Client: My antibody Fv covers a patch of helices, strands and loops on the mRNA interferase YafO from Alteromonadales.

Target: MEVSVEFSAKLEAGIEQYEFKIKPLQADLEAYFSGIKKPHYLGKDAPFERPEGIESAEVHHLHVFIEGISCLDTWEKSKTSDSYIVYTYGYMNEDAHLVMAIIKDGAHKKCRNHSTMRDFKKIAEEFREKC

Starting design: VH: EVKLEESGGGLVQPGGSMKLSCAASGFNIFRRHFDWVRQSPEKGLEWVAEIKNIHYNYAIHYAESVKGRFTVSRDDSKSSVYLQMNSLRAEDTGIYYCSGSEMQYWGQGTLVTVSA VL: QVVLTQSPGIMSASPGEKVTITCSASSSVSKLYWFQQKPGTSPKLWIYSTSKLFSGVPARFRGSGSGTSYSLTISRMEAEDAATYYCQQHSSKTATFGGGTKLEIK

In silico complex, binder last:
């Protein structure tokens, strides 16, 4: 099976403001999800556990290191940061991935917002039912 | 294509032990969760255990009926999942299936018979 | 743990007949799954997320329900639909199956 990575339409429209270029990031994520390599700026990858019920939607946060924003000491200790790539993957095709957000700073606080997380859950559920 | 193949079943006496293997091919198992499900005429399909992927720290959950007696493990580098069964009882008799990706893929099953 | 009770345990239907199989949960669940199994073969995922047909499942099948009450419906029975159907639910820590419904062709 071949790994694919899509970006949500909303994210694609705004990604330039994050100093990321879609194609290099897409290629790095494809290599990561394929198990080929993990780029050094990608860190801890874990599911969200809140709000209740989100576990079934496989909403994940992948910590990223961003020079000038992330704390290097924290990164070297735990590969964690306050910057997330928020993604899900398909139910029928687990090699199909959807990036729903890239949070450059303040990710922990933003992901405490119930409305934000409810939106991620809804988008993930729709992707997983389609893919 | 995706394939799961169980092996290791057979005849065992009560109180005995047996280890089942599940070989996966056709997909990268790093990202996949796996379940063991057994089937008998008396109980139909019965979930036995789940082992999650690396992002969930390989978390394992067991049915109450097997907790303390069965151990699930996986070796992602060998694309394999295992079920160690100890202190076997007659009620553990059945066909044991390896199931992957939230029960989308099933092996053919391996028969375990616990009989004196 | 959530107990799933299927009804009926066994039934027969003539070709073209509408079939309904029910699954009742002891407490509310968010989504329900259905599996089809024919003798001598492994179970197959049939309906996922309560109402979505898995790949290759004929359009005559429908899943519905919410809370504690769920059903699988076949709009017009065909001979190939004769099988045992199991409902299933799962949480992050456990899964349970119903006792099964054996559907036979008349």
């Amino acid at each position: 099976m071949e790994v694919s990575v899509e970006f949500s339409a909303k994210l694609e429209a705004g990604i330039e403001q994050y100093e990321f270029k879609i194609k290099p990031l897409q290629a790095d994520l494809e290599a990561y999800f394929s198990g080929i390599k993990k780029p050094h700026y990608l860190g801890k990858d874990a599911p969200f556990e809140r709000p209740e019920g989100i576990e079934s939607a496989e909403v994940h946060h992948l910590h990223v290191f961003i020079e000038g924003i992330s704390c290097l000491d924290t990164w070297e200790k735990s590969k964690t940061s306050d910057s997330y790539i928020v993604y899900t993957y398909g139910y029928m095709n687990e090699d199909a991935h959807l990036v729903m957000a890239i949070i450059k700073d303040g990710a922990h606080k933003k992901c405490r917002n119930h409305s934000t997380m409810r939106d991620f859950k809804k988008i993930a559920e729709e992707f997983r039912e389609k893919c | 294509e995706v394939k799961l193949e169980e092996s290791g079943g057979g005849l065992v006496q009560p109180g005995g032990s047996m280890k089942l293997s599940c070989a996966a091919s056709g997909f990268n198992i790093f990202r996949r969760h796996f379940d063991w499900v057994r089937q008998s005429p008396e109980k139909g399909l019965e979930w036995v255990a789940e082992i999650k992927n690396i992002h969930y720290n390989y978390a394992i959950h067991y049915a109450e009926s097997v907790k303390g007696r069965f151990t699930v493990s996986r070796d992602d580098s060998k694309s394999s999942v295992y079920l160690q069964m100890n202190s076997l009882r007659a009620e553990d008799t059945g066909i044991y299936y390896c199931s992957g990706s939230e029960m989308q893929y099933w092996g053919q099953g391996t028969l375990v018979t616990v009989s004196a | 743990q959530v107990v799933l009770t299927q009804s009926p345990g066994i039934m027969s239907a003539s070709p073209g007949e509408k079939v309904t199989i029910t699954c009742s949960a002891s407490s509310s669940v968010s989504k329900l799954y259905w599996f089809q199994q024919k003798p001598g073969t492994s179970p197959k995922l049939w309906i996922y997320s309560t109402s979505k047909l898995f790949s290759g499942v004929p359009a005559r099948f429908r899943g519905s329900g919410s809370g504690t009450s769920y059903s699988l419906t076949i709009s017009r029975m065909e001979a190939e639909d004769a099988a045992t159907y199991y409902c299933q639910q799962h949480s992050s820590k456990t899964a349970t199956f119903g006792g099964g419904t054996k559907l036979e062709i008349k």

Consultant: That surface includes Phe33, Asp45, Glu58 and the loop from Tyr91 to Asp95. Numbering is sequential along each chain, and residues without a heavy-chain or light-chain label are the target's. However believable, these structures and binding effects are computed, never measured.

Client: Would heavy-chain I54K/H55P, in CDR-H2, help or hurt the interaction?

Consultant: Help, the prediction says. Position 54 makes no steady contact either way. Proline keeps histidine's packing against Asp45 but loses its hydrogen bonds to Tyr32 and Asp45. Meanwhile, heavy-chain Asn28 gains contacts with Phe33 and Ser34. Proline may stiffen the loop, though neither edit is isolated. This becomes the reference, our basis for comparison.

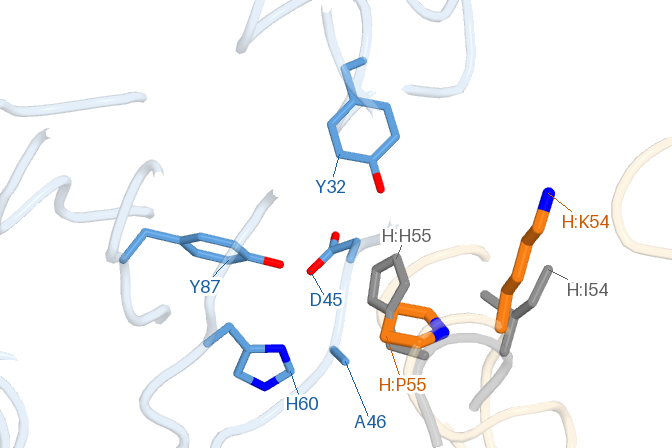
Heavy-chain I54K/H55P near Tyr32 and Asp45, with old side chains gray, new ones orange and target residues blue. Throughout, dashed lines are the polar contacts of just the one model drawn; only those that persist from model to model count as bonds in the text.

Client: Say whether heavy-chain E102K hurts or helps binding.

Consultant: It is predicted to help. This CDR-H3 glutamate rests against Tyr91 and Met92. Lysine keeps the Tyr91 packing, hydrogen-bonds to its backbone and forms a salt bridge with Glu94, apparently outweighing repulsion from Arg128. The edit joins the reference.

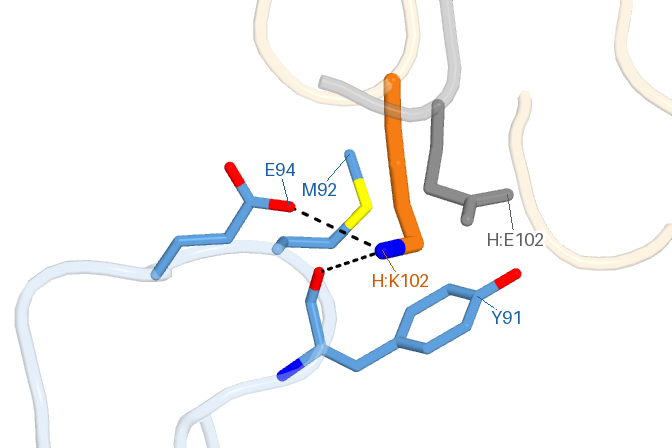
Heavy-chain E102K beside Tyr91, Met92 and Glu94.

Client: If the binder carried heavy-chain F30G/N53Y, would binding get stronger?

Consultant: Yes, modelled binding strengthens. Glycine in CDR-H1 gives up phenylalanine's packing on Tyr32, while tyrosine in CDR-H2 hydrogen-bonds to Tyr89, where asparagine has no steady partner. Longer reach may help, but the credit cannot be divided. Both edits carry forward.

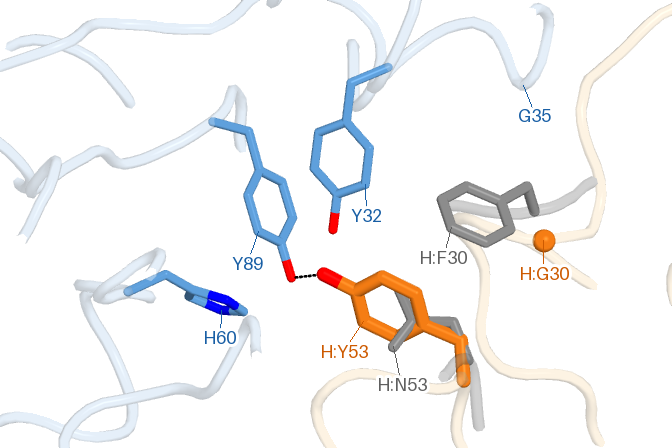
Heavy-chain F30G/N53Y with Tyr32, Gly35 and Tyr89.

Client: Does heavy-chain N28T/Y56K compromise recognition?

Consultant: Yes, severely in the prediction. Threonine retains asparagine's Ser34 contacts but loses the Phe33 backbone bond. In CDR-H2, heavy-chain Tyr56 packs against Pro47, Glu58 and His60 and hydrogen-bonds to Glu58; lysine offers only Pro47 packing and a Glu58 salt bridge. Either edit could be responsible, and the reference stands.

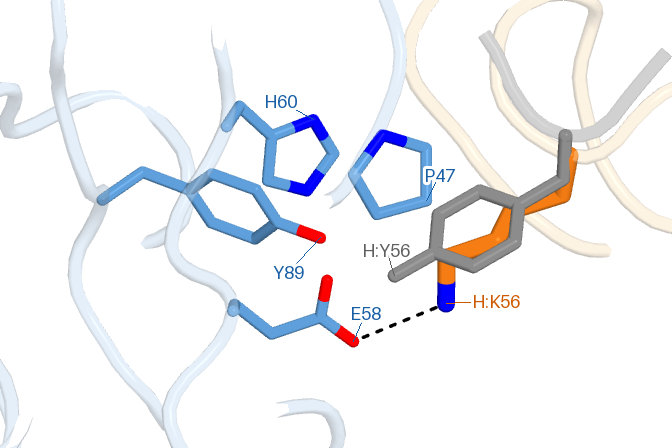
Heavy-chain Y56K among Pro47, Glu58 and His60.

Client: Should I expect heavy-chain Y56R/light-chain S49T to boost binding?

Consultant: No, expect a steep decline. The binder shifts, arginine leaves tyrosine's site for Tyr89 and His97, and heavy-chain Asn28 releases Phe33 and Ser34. In CDR-L2, threonine loses serine's faint touch on Tyr91. Neither edit stays.

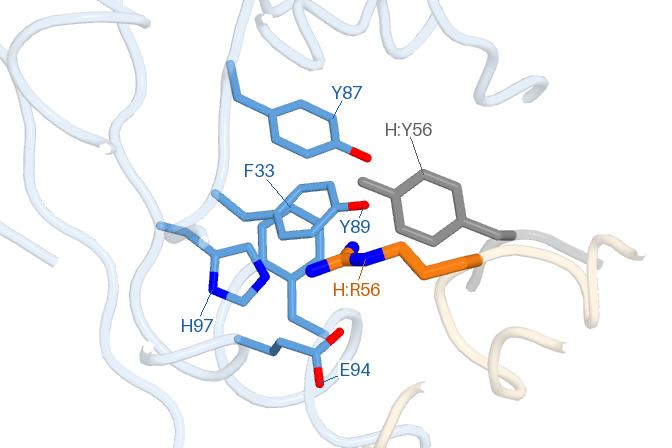
Heavy-chain Y56R near Tyr89 and His97, with the old binder overlaid on the new pose.

Client: Does heavy-chain K102I cost us anything?

Consultant: Yes, a great deal of predicted binding. Isoleucine only grazes Tyr91 and cannot supply lysine's backbone hydrogen bond or Glu94 salt bridge, which suggests that the charged tip matters. Lysine stays.

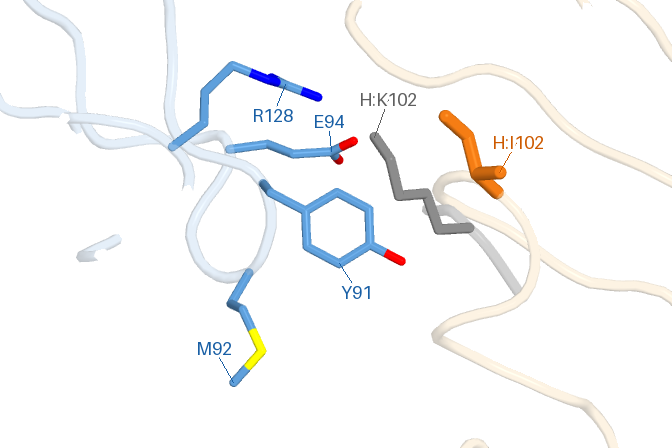
Heavy-chain K102I with Tyr91, Glu94 and Arg128.

Client: Would heavy-chain Y56L/Q104E help or hurt?

Consultant: Hurt badly, by prediction. No reliable placement emerges, so new contacts cannot explain it. Leucine lacks tyrosine's ring and hydroxyl, and glutamate lacks the amide with which this CDR-H3 glutamine presumably bonds to Met92's backbone. Both are dropped.

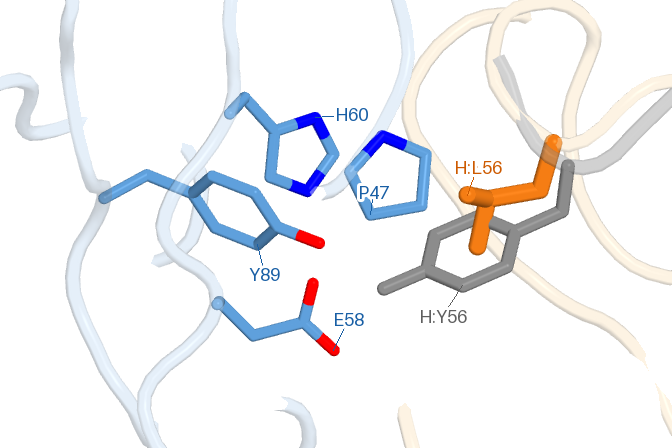
Heavy-chain Y56L near Pro47, Glu58 and His60, overlaid on the earlier design's pose.

Client: Say whether heavy-chain S101I hurts or helps.

Consultant: It hurts predicted binding. This CDR-H3 serine hydrogen-bonds to Glu94, whereas isoleucine merely brushes Met1, Met92 and Glu94. Heavy-chain Lys102 also loses its Tyr91 backbone bond. A small polar residue seems to suit this spot, so serine remains.

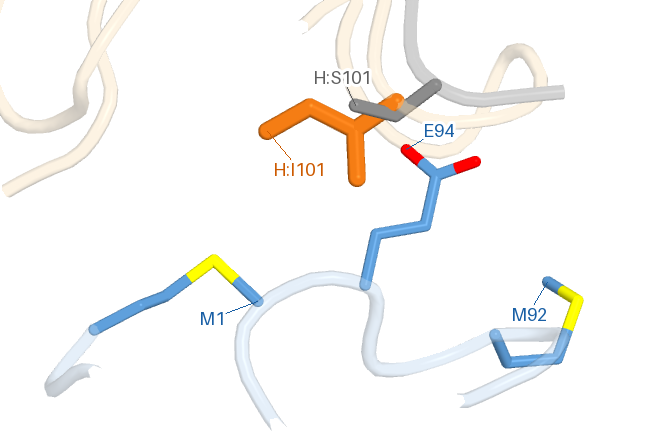
Heavy-chain S101I beside Met1, Met92 and Glu94.

Client: With heavy-chain P55H/K102L, would binding get stronger?

Consultant: No, it is expected to weaken sharply. The model cannot position this design dependably. It reverts the proline against Asp45 and removes the charge facing Glu94, but their separate effects are unknown. The reference holds.

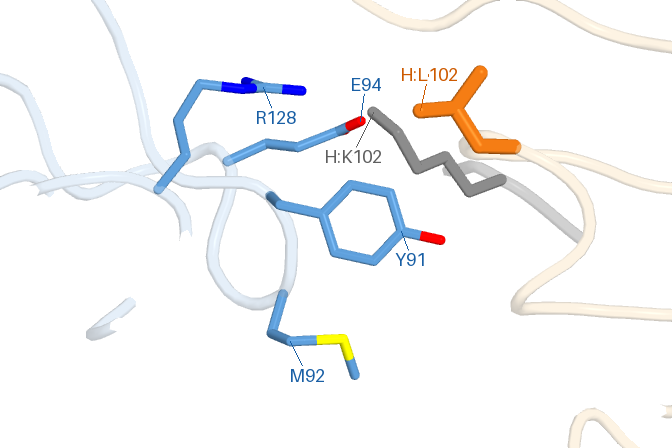
Heavy-chain K102L with Tyr91, Glu94 and Arg128.

Client: Does heavy-chain Y56K/light-chain F54M compromise recognition?

Consultant: Yes, modelled recognition suffers heavily. Methionine in CDR-L2 packs against Met92, as phenylalanine does. Lysine again pairs with Glu58 but loses tyrosine's packing there and on His60, making it the likelier cause. Neither is kept.

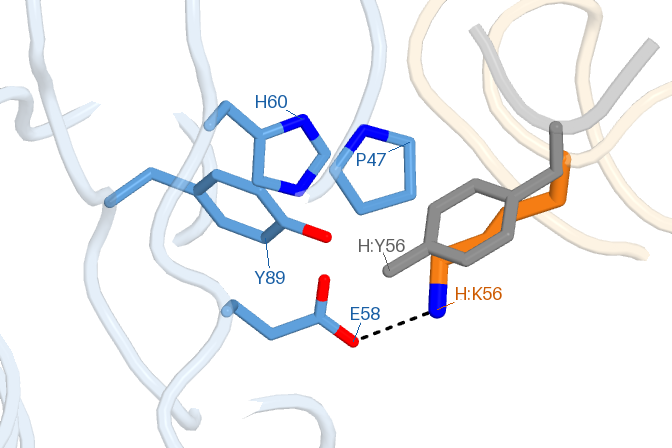
Heavy-chain Y56K facing Pro47, Glu58 and His60.

Client: Should I expect a boost from heavy-chain Y56R alone?

Consultant: No, expect a large decline. The binder again shifts, with arginine contacting Tyr89, His97 and the Glu94 backbone instead of Pro47, Glu58 and His60. This edit suffices for the loss, perhaps because the ring helps seat the binder. Tyrosine stays.

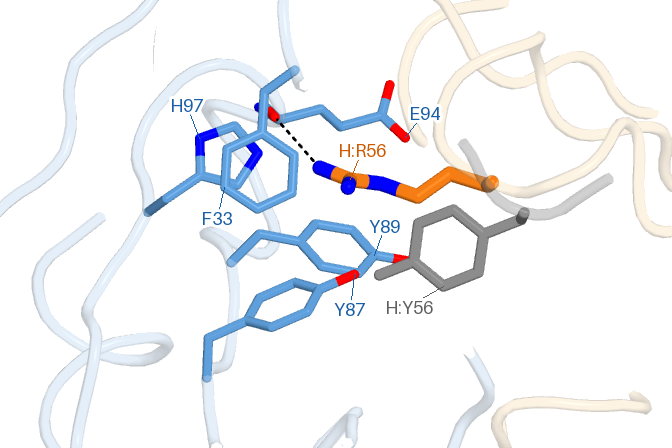
Heavy-chain Y56R near Tyr89, Glu94 and His97, with the old binder overlaid on the new pose.

Client: Does heavy-chain R32I cost us binding?

Consultant: Yes, the computed loss is large. This CDR-H1 arginine packs against Glu94 and forms salt bridges with it and Asp95. Isoleucine scarcely reaches Glu94, probably leaving those acids poorly partnered. We keep arginine.

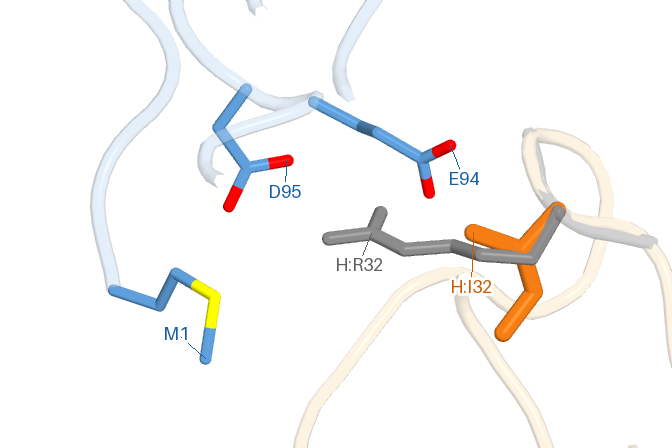
Heavy-chain R32I beside Glu94 and Asp95.

Client: Would heavy-chain Y56D/light-chain Y33N help or hurt?

Consultant: Hurt greatly, as modelled. Aspartate replaces the ring's packing with a negative charge near Glu58, and asparagine in CDR-L1 loses tyrosine's hydrogen bond to Tyr91. Both could contribute, and neither carries forward.

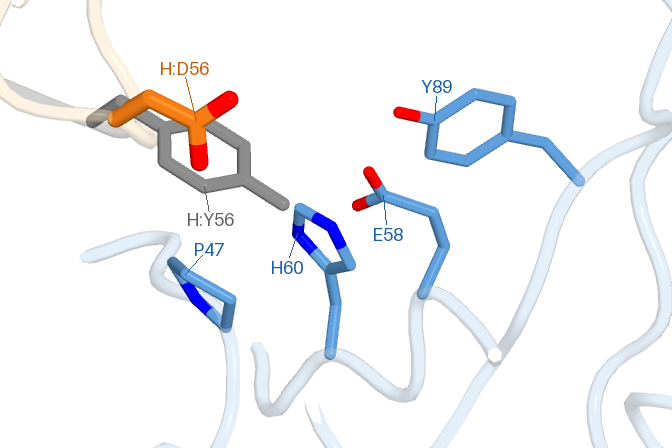
Heavy-chain Y56D near Pro47, Glu58 and His60.

Client: Say whether heavy-chain Y56D alone hurts or helps.

Consultant: It hurts predicted binding severely. Aspartate finds hydrogen bonds to His60 and Tyr89, but these apparently cannot offset the lost packing and repulsion from Glu58. The reference is unchanged.

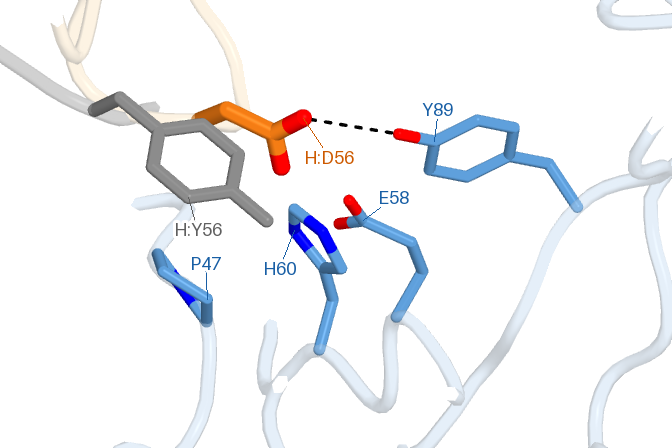
Heavy-chain Y56D with Glu58, His60 and Tyr89.

Client: If the binder carried light-chain S49I, would binding get stronger?

Consultant: No, predicted binding stays about the same. Isoleucine packs against Tyr91, which serine hardly touches. The contacts don't explain why this brings no gain, and serine is retained.

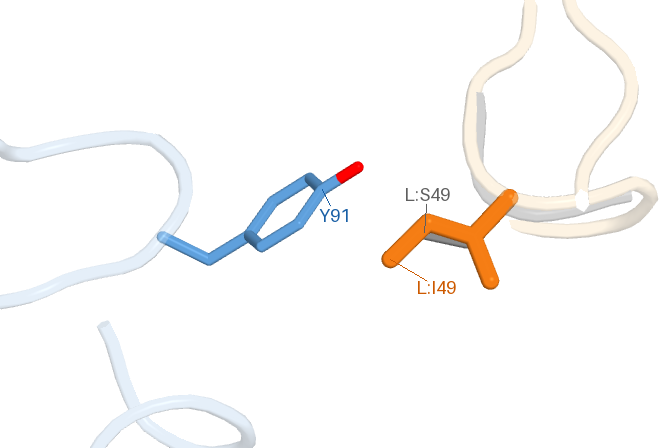
Light-chain S49I beside Tyr91.

Client: Does heavy-chain Y56P/light-chain S49A compromise recognition?

Consultant: Yes, drastically in the prediction. Proline only skims Asp45, abandoning tyrosine's site, and alanine loses the faint Tyr91 contact. Heavy-chain Arg32 also loses its Glu94 salt bridge. Earlier designs point toward the missing ring, and the reference stands.

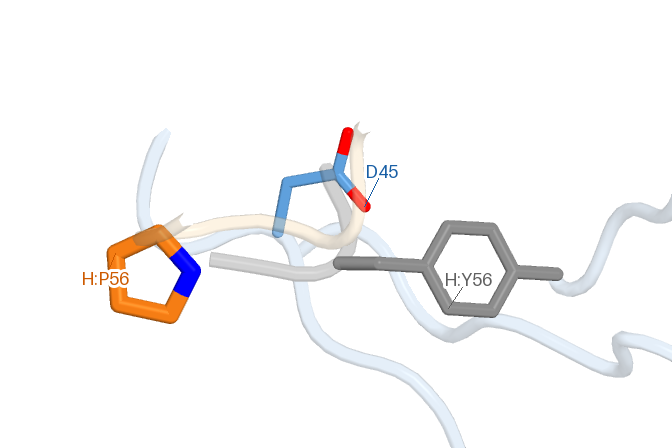
Heavy-chain Y56P near Asp45, with the old binder overlaid on the new pose.

Client: Which design is best overall?

Consultant: The one with heavy-chain F30G/N53Y/I54K/H55P/E102K. Its predicted binding is far better than the starting design's, and its interface is modelled with confidence.

Final design: VH: EVKLEESGGGLVQPGGSMKLSCAASGFNIGRRHFDWVRQSPEKGLEWVAEIKYKPYNYAIHYAESVKGRFTVSRDDSKSSVYLQMNSLRAEDTGIYYCSGSKMQYWGQGTLVTVSA VL: QVVLTQSPGIMSASPGEKVTITCSASSSVSKLYWFQQKPGTSPKLWIYSTSKLFSGVPARFRGSGSGTSYSLTISRMEAEDAATYYCQQHSSKTATFGGGTKLEIK

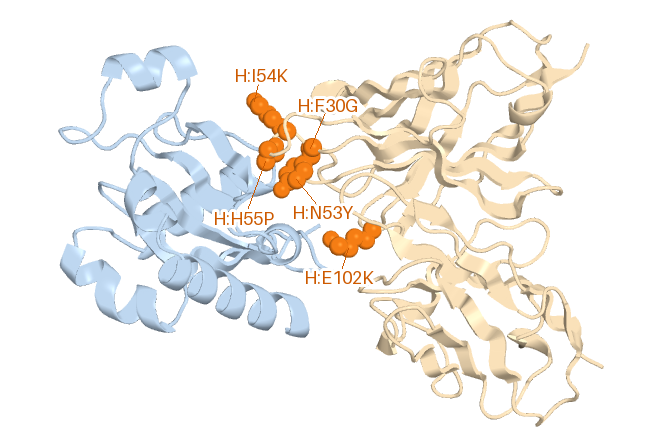
The whole final complex, with the target pale blue, the binder pale orange and side chains differing from the start as orange spheres.

Client: What does this target want from a binder?

Consultant: The predictions favor tyrosine at heavy-chain 56, against Pro47, Glu58 and His60, though other aromatics are untested. Around Glu94 and Asp95, they favor long, positive side chains at heavy-chain 32 and 102, with a small hydrogen-bond donor at 101.

Heavy-chain Asn28 and Gln104 bond to the target's backbone, and light-chain Tyr33, Tyr48 and Phe54 cover Tyr91 and Met92, but their individual worth is not isolated. Likewise, heavy-chain Gly30, Tyr53, Lys54 and Pro55 are supported only in combination.

The predictions argue against charged or aliphatic replacements for heavy-chain Tyr56, and against hydrophobic residues in place of Glu94's partners. Extra bulk at light-chain 49 appears tolerated but adds no clear benefit.